# Nanobody swaps against a GntR C-terminal domain-containing protein

Target, the GntR C-terminal domain-containing protein from Actinocatenispora sera, numbered sequentially: MVEKEPDMTTWAGSPPDEPAGTSVPADPRRPELLRYFLETSEVMGPTMAALAARRASHEEIRRMWTLSIQVETADDDMEASVRSELAFHQELAQATHNPILLSTYLTLLPVATACARVSLRVAGAPRRSGYWHRQISQAIESGDPQRAANAMCLHVRQLLAELGQAELLASTDTTDPPWSDDAAN

Binder, the starting nanobody, numbered the same way: QVQLVESGGGVVQPGRSLRLSCAASGSTLEILIMGWYRQAPGKQRELVASIYTVTGSTNYADSVKGRFTISRDNSKNTMYLQMNSLKPEDTAVYYCYAKAYSLRSPPDVSIYNYWGQGTQVTVSS

The two are predicted to dock like this:
Amino acid sequence: MVEKEPDMTTWAGSPPDEPAGTSVPADPRRPELLRYFLETSEVMGPTMAALAARRASHEEIRRMWTLSIQVETADDDMEASVRSELAFHQELAQATHNPILLSTYLTLLPVATACARVSLRVAGAPRRSGYWHRQISQAIESGDPQRAANAMCLHVRQLLAELGQAELLASTDTTDPPWSDDAAN
Amino acid sequence: QVQLVESGGGVVQPGRSLRLSCAASGSTLEILIMGWYRQAPGKQRELVASIYTVTGSTNYADSVKGRFTISRDNSKNTMYLQMNSLKPEDTAVYYCYAKAYSLRSPPDVSIYNYWGQGTQVTVSS
């Protein structure tokens, strides 16, 4: 178990109801943690999606569909988009019906939230997340584990691209750091 | 096809409360967002409050924050607007609103917007 010094108050102030272990830190001054989170998602995400394709209940699939559509239709409400993005992945972790996988995802929630806030600001990102969430939901509904894993893999790679785009725009020090469609070319 | 039926409007004195209800019924659509808009005479229709169906996230117009509360019954497609500390400025026709979707050609979706007929709320000083 890794222990950090108490001067990490920004980290320690986030996860008040941890079940058994420590949360993965979310420090806005360490943007590389967002990349590490997405690399971890590349490992875990496709397998979680494949398990969900075999195990998801009818109600879990219905909620995943609704959340997929909400993330892209809340364009004027950034906090709603962030909540829908996180709720989709939490619902997918639940749909694995593996409490260890769900618990592991919950330890990543602080860094996942930080990542969503950065990535969803990139132009077009809510629409792209909605697209991949729908592909994942359809594969899960059809009971196709390989298709679900592949769709999740492509979703994570798109998130990595968006993170890289967001990092580049922040380094240009503009008064309005917009993630433009030109950068997606 | 979604049908929205409002109830609970009326005439009240300033400082009093009203509770509006909106029941959504329909066969094949899934509701994304439900909410309330209002339109005062001579003014444009404005959002009062909204609620997302799965996350439960809410939004409120600045003019009603702290006074109005939107809620939804998870077992029904019914939402409520509790309106406390009513002011003459709250006088308007209140419309129930819902955004829904259907999966006719997955993964493609169709988005639909539905409006109720409106219910009058009058706060007379």

Every structure and effect described here is computed by a model, and none has been checked at the bench.

## V109D

The first candidate carries one swap in CDR3, V109D. In the starting design, the binder's Val109 packs against the target's Ile69. The swap is predicted to be very harmful, and the starting design remains the current lead. The model finds no reliable placement for Asp109. A likely reason is that a negative charge is a poor replacement for a nonpolar side chain resting on isoleucine.

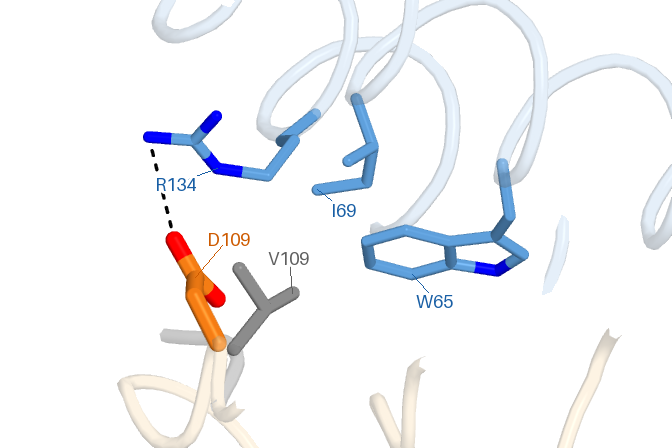
Close-up of V109D, with the old side chain gray, the new one orange and target residues Trp65, Ile69 and Arg134 blue. Dashes in these pictures mark polar contacts in a single prediction; the description keeps to bonds found in a majority of the models.

## L32Y and K99T

This candidate pairs L32Y in CDR1 with K99T in CDR3. Leu32 packs on the target's Thr66, Ile69 and Gln70, and its backbone hydrogen-bonds to Gln70; Lys99 has no steady target contact. Predicted binding is far weaker, so the lead does not change. Neither new residue is placed with confidence, which leaves no contacts to explain the drop. The larger, more polar tyrosine may suit leucine's place poorly, but the two swaps are not separated.

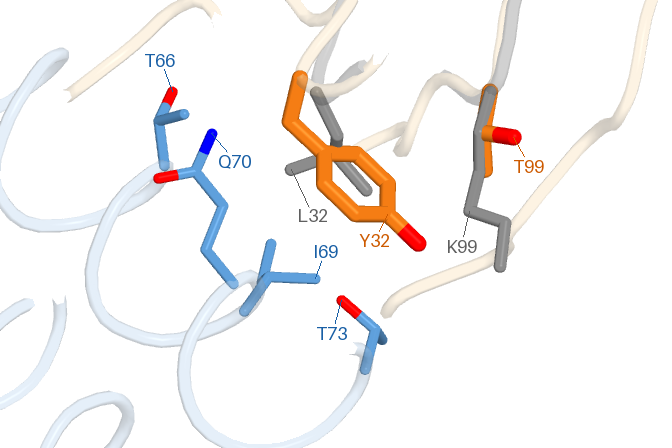
Close-up of L32Y and K99T, laid onto the earlier design's pose, with target residues Thr66, Ile69, Gln70 and Thr73.

## L32D

Here L32D is the only swap, so it tests the CDR1 position alone. The old leucine has the same contacts as before: Thr66, Ile69 and Gln70 on the target. The model expects a severe loss of binding, and the current lead stays. Asp32 has no trustworthy position at the interface. Aspartate probably fails because its charge cannot replace leucine's nonpolar packing on Ile69.

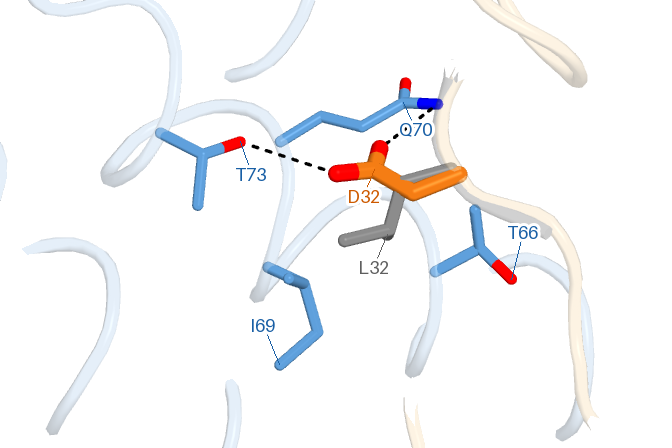
Close-up of L32D, with target residues Thr66, Ile69, Gln70 and Thr73.

## S57L and K99R

Two swaps come together: S57L in CDR2 and K99R in CDR3. Ser57 hydrogen-bonds to the target's Arg83, while Lys99 still lacks a steady partner. The pair is predicted to be helpful, and this candidate becomes the current lead, carrying both swaps forward. Leu57 packs on Glu79, Ala80 and Arg83, and the Arg99 side chain hydrogen-bonds to the backbone of Thr73. Nearby, the binder's Thr55 now packs on Arg83. The added contacts plausibly outweigh the lost serine hydrogen bond, though the share owed to each swap is unknown.

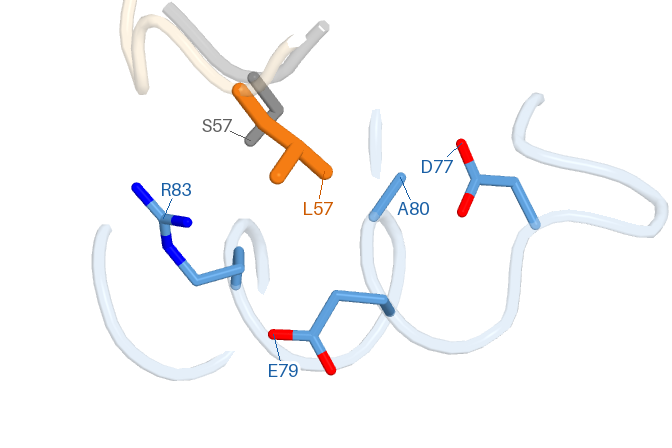
Close-up of S57L, with target residues Asp77, Glu79, Ala80 and Arg83.

## E30P and N59D

This candidate joins E30P in CDR1 to N59D in CDR2. Glu30 packs on the target's Arg62 and forms a salt bridge with it; Asn59 hydrogen-bonds to Asp77. Together the swaps are predicted to be strongly harmful, and the lead is kept. The model is unsure where either new side chain goes. Proline cannot supply glutamate's negative charge opposite Arg62, which may be part of the cause, but the pair does not show which swap matters more.

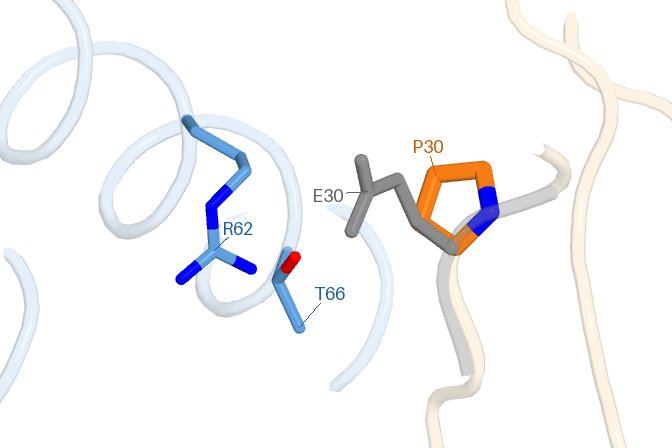
Close-up of E30P, laid onto the earlier design's pose, with target residues Arg62 and Thr66.

## T55R and L57A

Both swaps, T55R and L57A, fall in CDR2. Thr55 packs on the target's Arg83 and hydrogen-bonds to it through its backbone, while Leu57 covers Glu79, Ala80 and Arg83. Predicted binding is weaker, and the current lead holds. Arg55 reaches Ala87 and Gln90 and gains a salt bridge with Glu91, but Ala57 keeps only Arg83. Leu32's backbone hydrogen bond to Gln70 and Asn59's hydrogen bond to Asp77 also disappear. The new salt bridge apparently does not repay these combined losses.

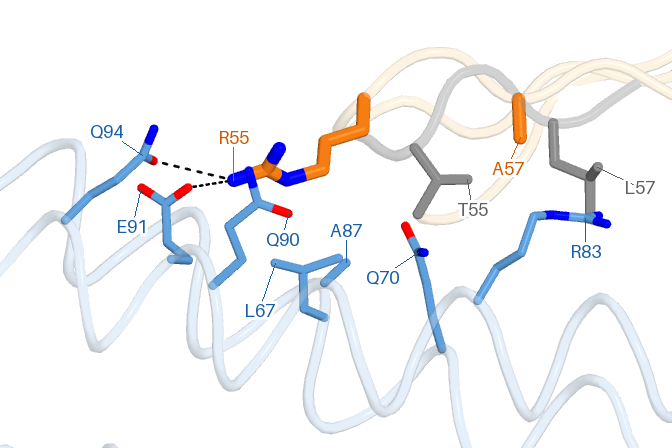
Close-up of T55R and L57A, with target residues Leu67, Gln70, Arg83, Ala87, Gln90, Glu91 and Gln94.

## T53R

T53R is a single CDR2 swap. Thr53 makes only slight contact with the target's Thr66 and Gln70. The arginine is predicted to be harmful, and the lead is unchanged. Arg53 merely grazes Gln70, the binder shifts on the target, and Leu32 loses its backbone hydrogen bond to Gln70. The larger, charged side chain may disturb the fit without earning a useful contact of its own.

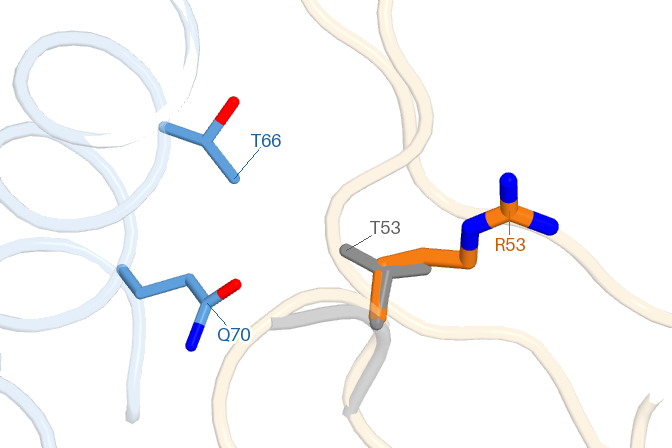
Close-up of T53R, with target residues Thr66 and Gln70.

## T55H

Position 55 in CDR2 changes again, this time alone, as T55H. The threonine packs on the target's Arg83 and hydrogen-bonds to it through its backbone. Predicted binding is stronger, so T55H joins S57L and K99R in the new current lead. His55 packs on Leu67, Arg83 and Ser84 and hydrogen-bonds to Ser84. Histidine's ring is larger than threonine's side chain and still polar, which probably lets it do both jobs.

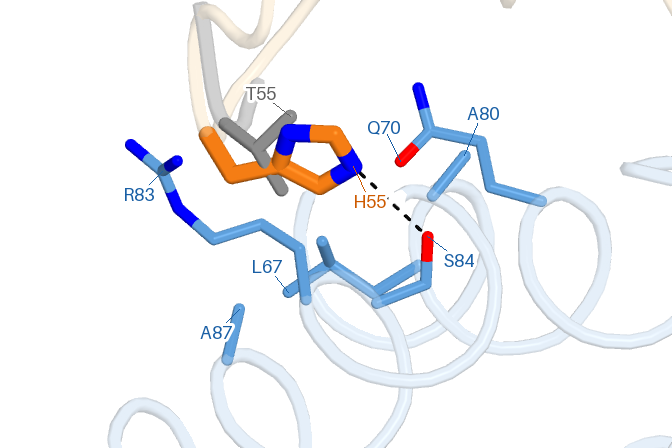
Close-up of T55H, with target residues Leu67, Gln70, Ala80, Arg83, Ser84 and Ala87.

## T53Q and R99L

The swaps here are T53Q in CDR2 and R99L in CDR3. In the current lead, Thr53 hydrogen-bonds to the target's Gln70 through both backbone and side chain, and the Arg99 side chain hydrogen-bonds to the backbone of Thr73. The combination is predicted to be very harmful and is not adopted. Neither replacement settles into a dependable position. Leucine's side chain cannot form the hydrogen bond arginine makes, a possible contributor, but the effect of T53Q remains untested by itself.

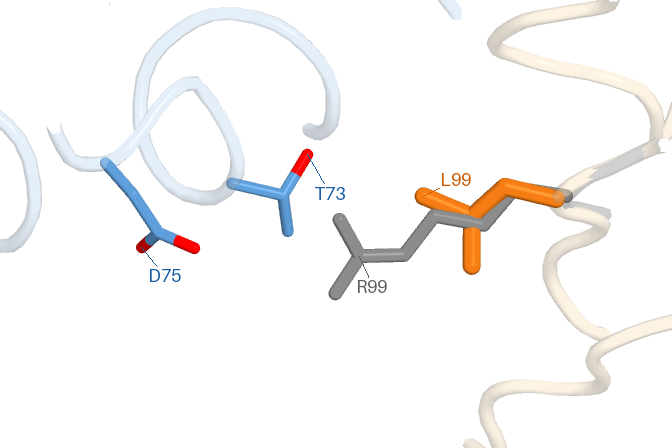
Close-up of R99L, laid onto the earlier design's pose, with target residues Thr73 and Asp75.

## P107F

P107F alters CDR3 alone. Pro107 packs on the target's Arg134 and Gln138, and its backbone hydrogen-bonds to Arg134. The model predicts weaker binding, and the lead stays in place. Phe107 packs on Tyr131 and Gln135 instead. Pro106 moves its backbone hydrogen bond from Gln138 to Arg134, Tyr101 no longer packs on Trp65, and Asn59 loses Asp77. The bulkier ring seems to gain its contacts at its neighbors' expense.

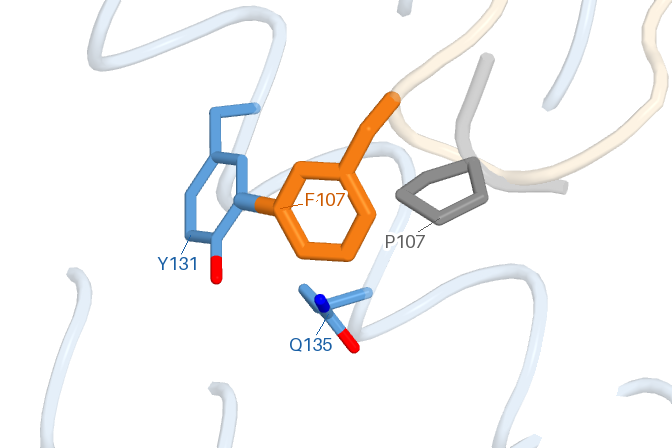
Close-up of P107F, with the old binder laid onto the new pose and target residues Tyr131 and Gln135.

## R99A and Y101W

Two CDR3 swaps, R99A and Y101W, are made together. Arg99 hydrogen-bonds to the backbone of the target's Thr73. Tyr101 packs on Trp65, Thr66 and Ile69, and its side chain hydrogen-bonds to both the side chain and backbone of Thr66. Predicted binding falls sharply, so the current lead remains. Ala99 has no steady contact; Trp101 keeps Trp65, Ile69 and one hydrogen bond to Thr66. Pro106 loses Trp65 and Gln138, and Pro107 stops packing on Gln138. Retaining an aromatic ring at 101 is evidently not enough here, although the swaps' effects cannot be divided.

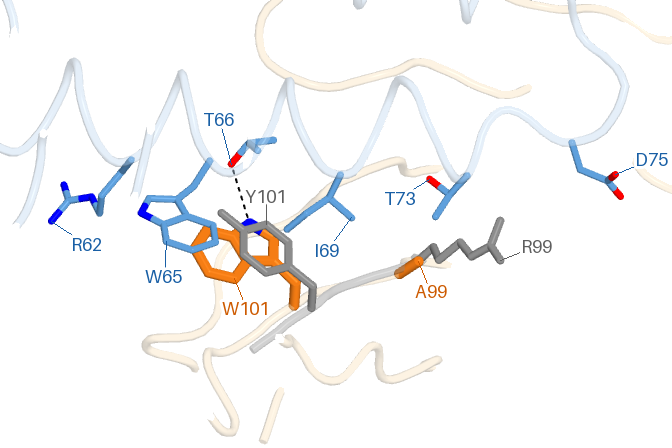
Close-up of Y101W and R99A, with target residues Arg62, Trp65, Thr66, Ile69, Thr73 and Asp75.

## P106I

In this candidate, P106I changes a CDR3 proline. Pro106 packs on the target's Trp65 and Gln138 and hydrogen-bonds to Gln138 through its backbone. The swap is predicted to be harmful, and the lead is retained. Ile106 has only a faint contact with Gln138, and Pro107 no longer packs on Arg134 or Gln138. Both side chains are nonpolar, so a change in polarity is unlikely to be the explanation.

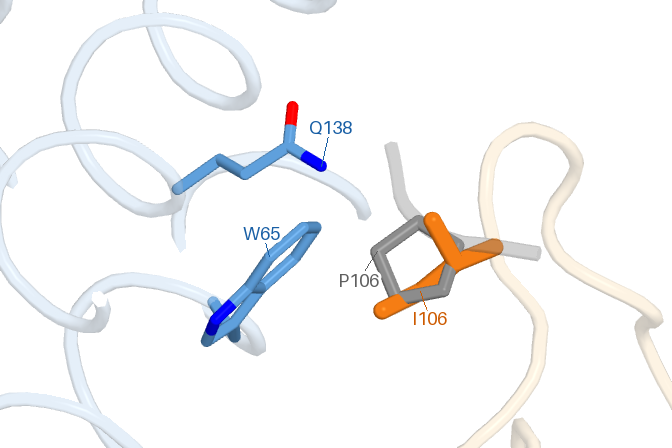
Close-up of P106I, with target residues Trp65 and Gln138.

## L32K and T53V

L32K in CDR1 is combined with T53V in CDR2. Leu32 packs on the target's Thr66, Ile69 and Gln70 and has a backbone hydrogen bond to Gln70; Thr53 bonds to Gln70 through backbone and side chain. The outcome is predicted to be much weaker binding, with no change of lead. Both new residues lack a confident placement. Lysine's positive charge is a doubtful match for the nonpolar contact with Ile69, and valine cannot make threonine's side-chain hydrogen bond, but either swap could dominate.

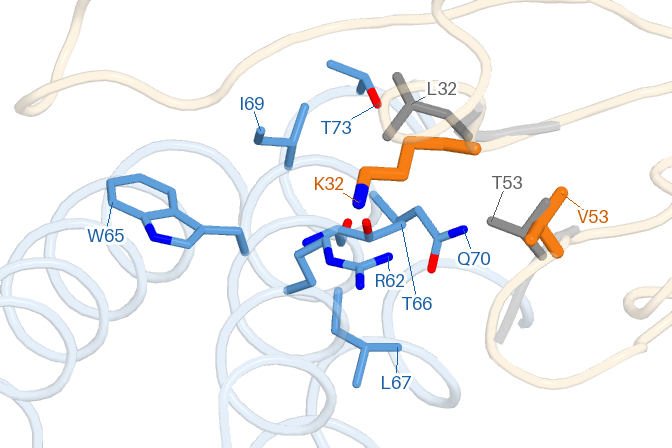
Close-up of L32K and T53V, laid onto the earlier design's pose, with target residues Arg62, Trp65, Thr66, Leu67, Ile69, Gln70 and Thr73.

## N59G

N59G removes a side chain in CDR2. Asn59 hydrogen-bonds to the target's Asp77. On its own, the swap is predicted to be severely harmful, and the current lead stands. Gly59 has no steady target contact, and the whole binder adopts a different pose. Glycine has no side chain with which to replace the lost hydrogen bond, a likely part of the reason.

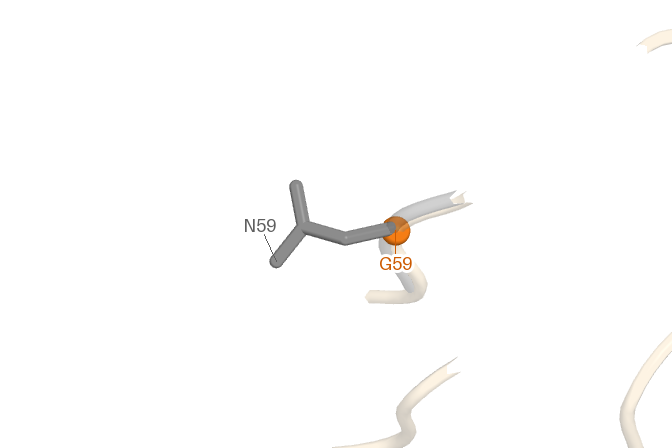
Close-up of N59G, with the old binder laid onto the new pose and no target residue close enough to be drawn.

## Y52S

Y52S is another single swap in CDR2. Tyr52 packs on the target's Gln70 and Ala80. Serine is predicted to weaken binding greatly, and the lead does not move. The model gives Ser52 no secure position. Serine is much smaller and lacks an aromatic ring, so it probably cannot cover the same surface.

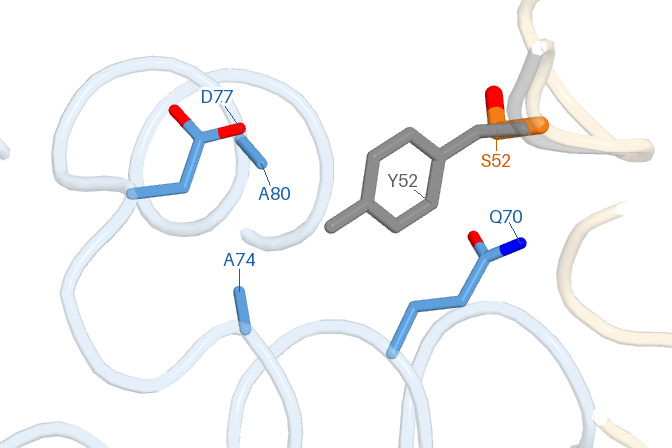
Close-up of Y52S, laid onto the earlier design's pose, with target residues Gln70, Ala74, Asp77 and Ala80.

## The final design

The best design carries S57L, K99R and T55H, and its predicted binding is far stronger than that of the starting nanobody.

Final design: QVQLVESGGGVVQPGRSLRLSCAASGSTLEILIMGWYRQAPGKQRELVASIYTVHGLTNYADSVKGRFTISRDNSKNTMYLQMNSLKPEDTAVYYCYARAYSLRSPPDVSIYNYWGQGTQVTVSS

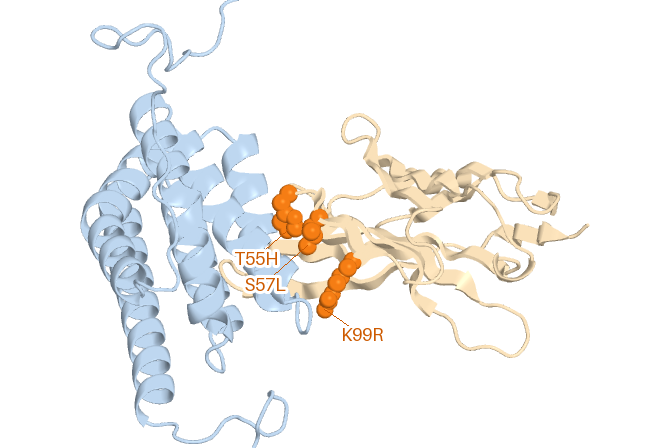
The whole final complex, with the target pale blue, the binder pale orange and the side chains that differ from the start as orange spheres.

## What this target wants from a binder

The predictions favor a nonpolar core against the target's helical surface around Trp65, Thr66 and Ile69. Position 109 suits valine and position 32 leucine; aspartate is strongly disfavored at both. Tyrosine and lysine at 32 also accompany large losses, though always beside a second swap. Tyr101 adds packing and hydrogen bonds to Thr66, and tryptophan there has been tried only together with the loss of Arg99.

In CDR2, the model favors an aromatic residue at 52 and a hydrogen-bonding asparagine at 59, facing Asp77. Histidine at 55 is the clearest gain, pairing packing with a hydrogen bond to Ser84. Leucine at 57 offers nonpolar cover beside Ala80, and arginine at 99 can reach the backbone of Thr73, but their benefit is known only as a pair. Threonine at 53 fits well beside Gln70, where arginine is predicted to be harmful.

Prolines at 106 and 107 support the contacts with Trp65, Arg134 and Gln138, and neither isoleucine at 106 nor phenylalanine at 107 is a good substitute. Glu30 lies against Arg62, but its own importance is unresolved. Overall, the predictions advise against placing charge on the nonpolar core, trimming the side chains at 52 and 59, or adding bulk that displaces neighboring contacts.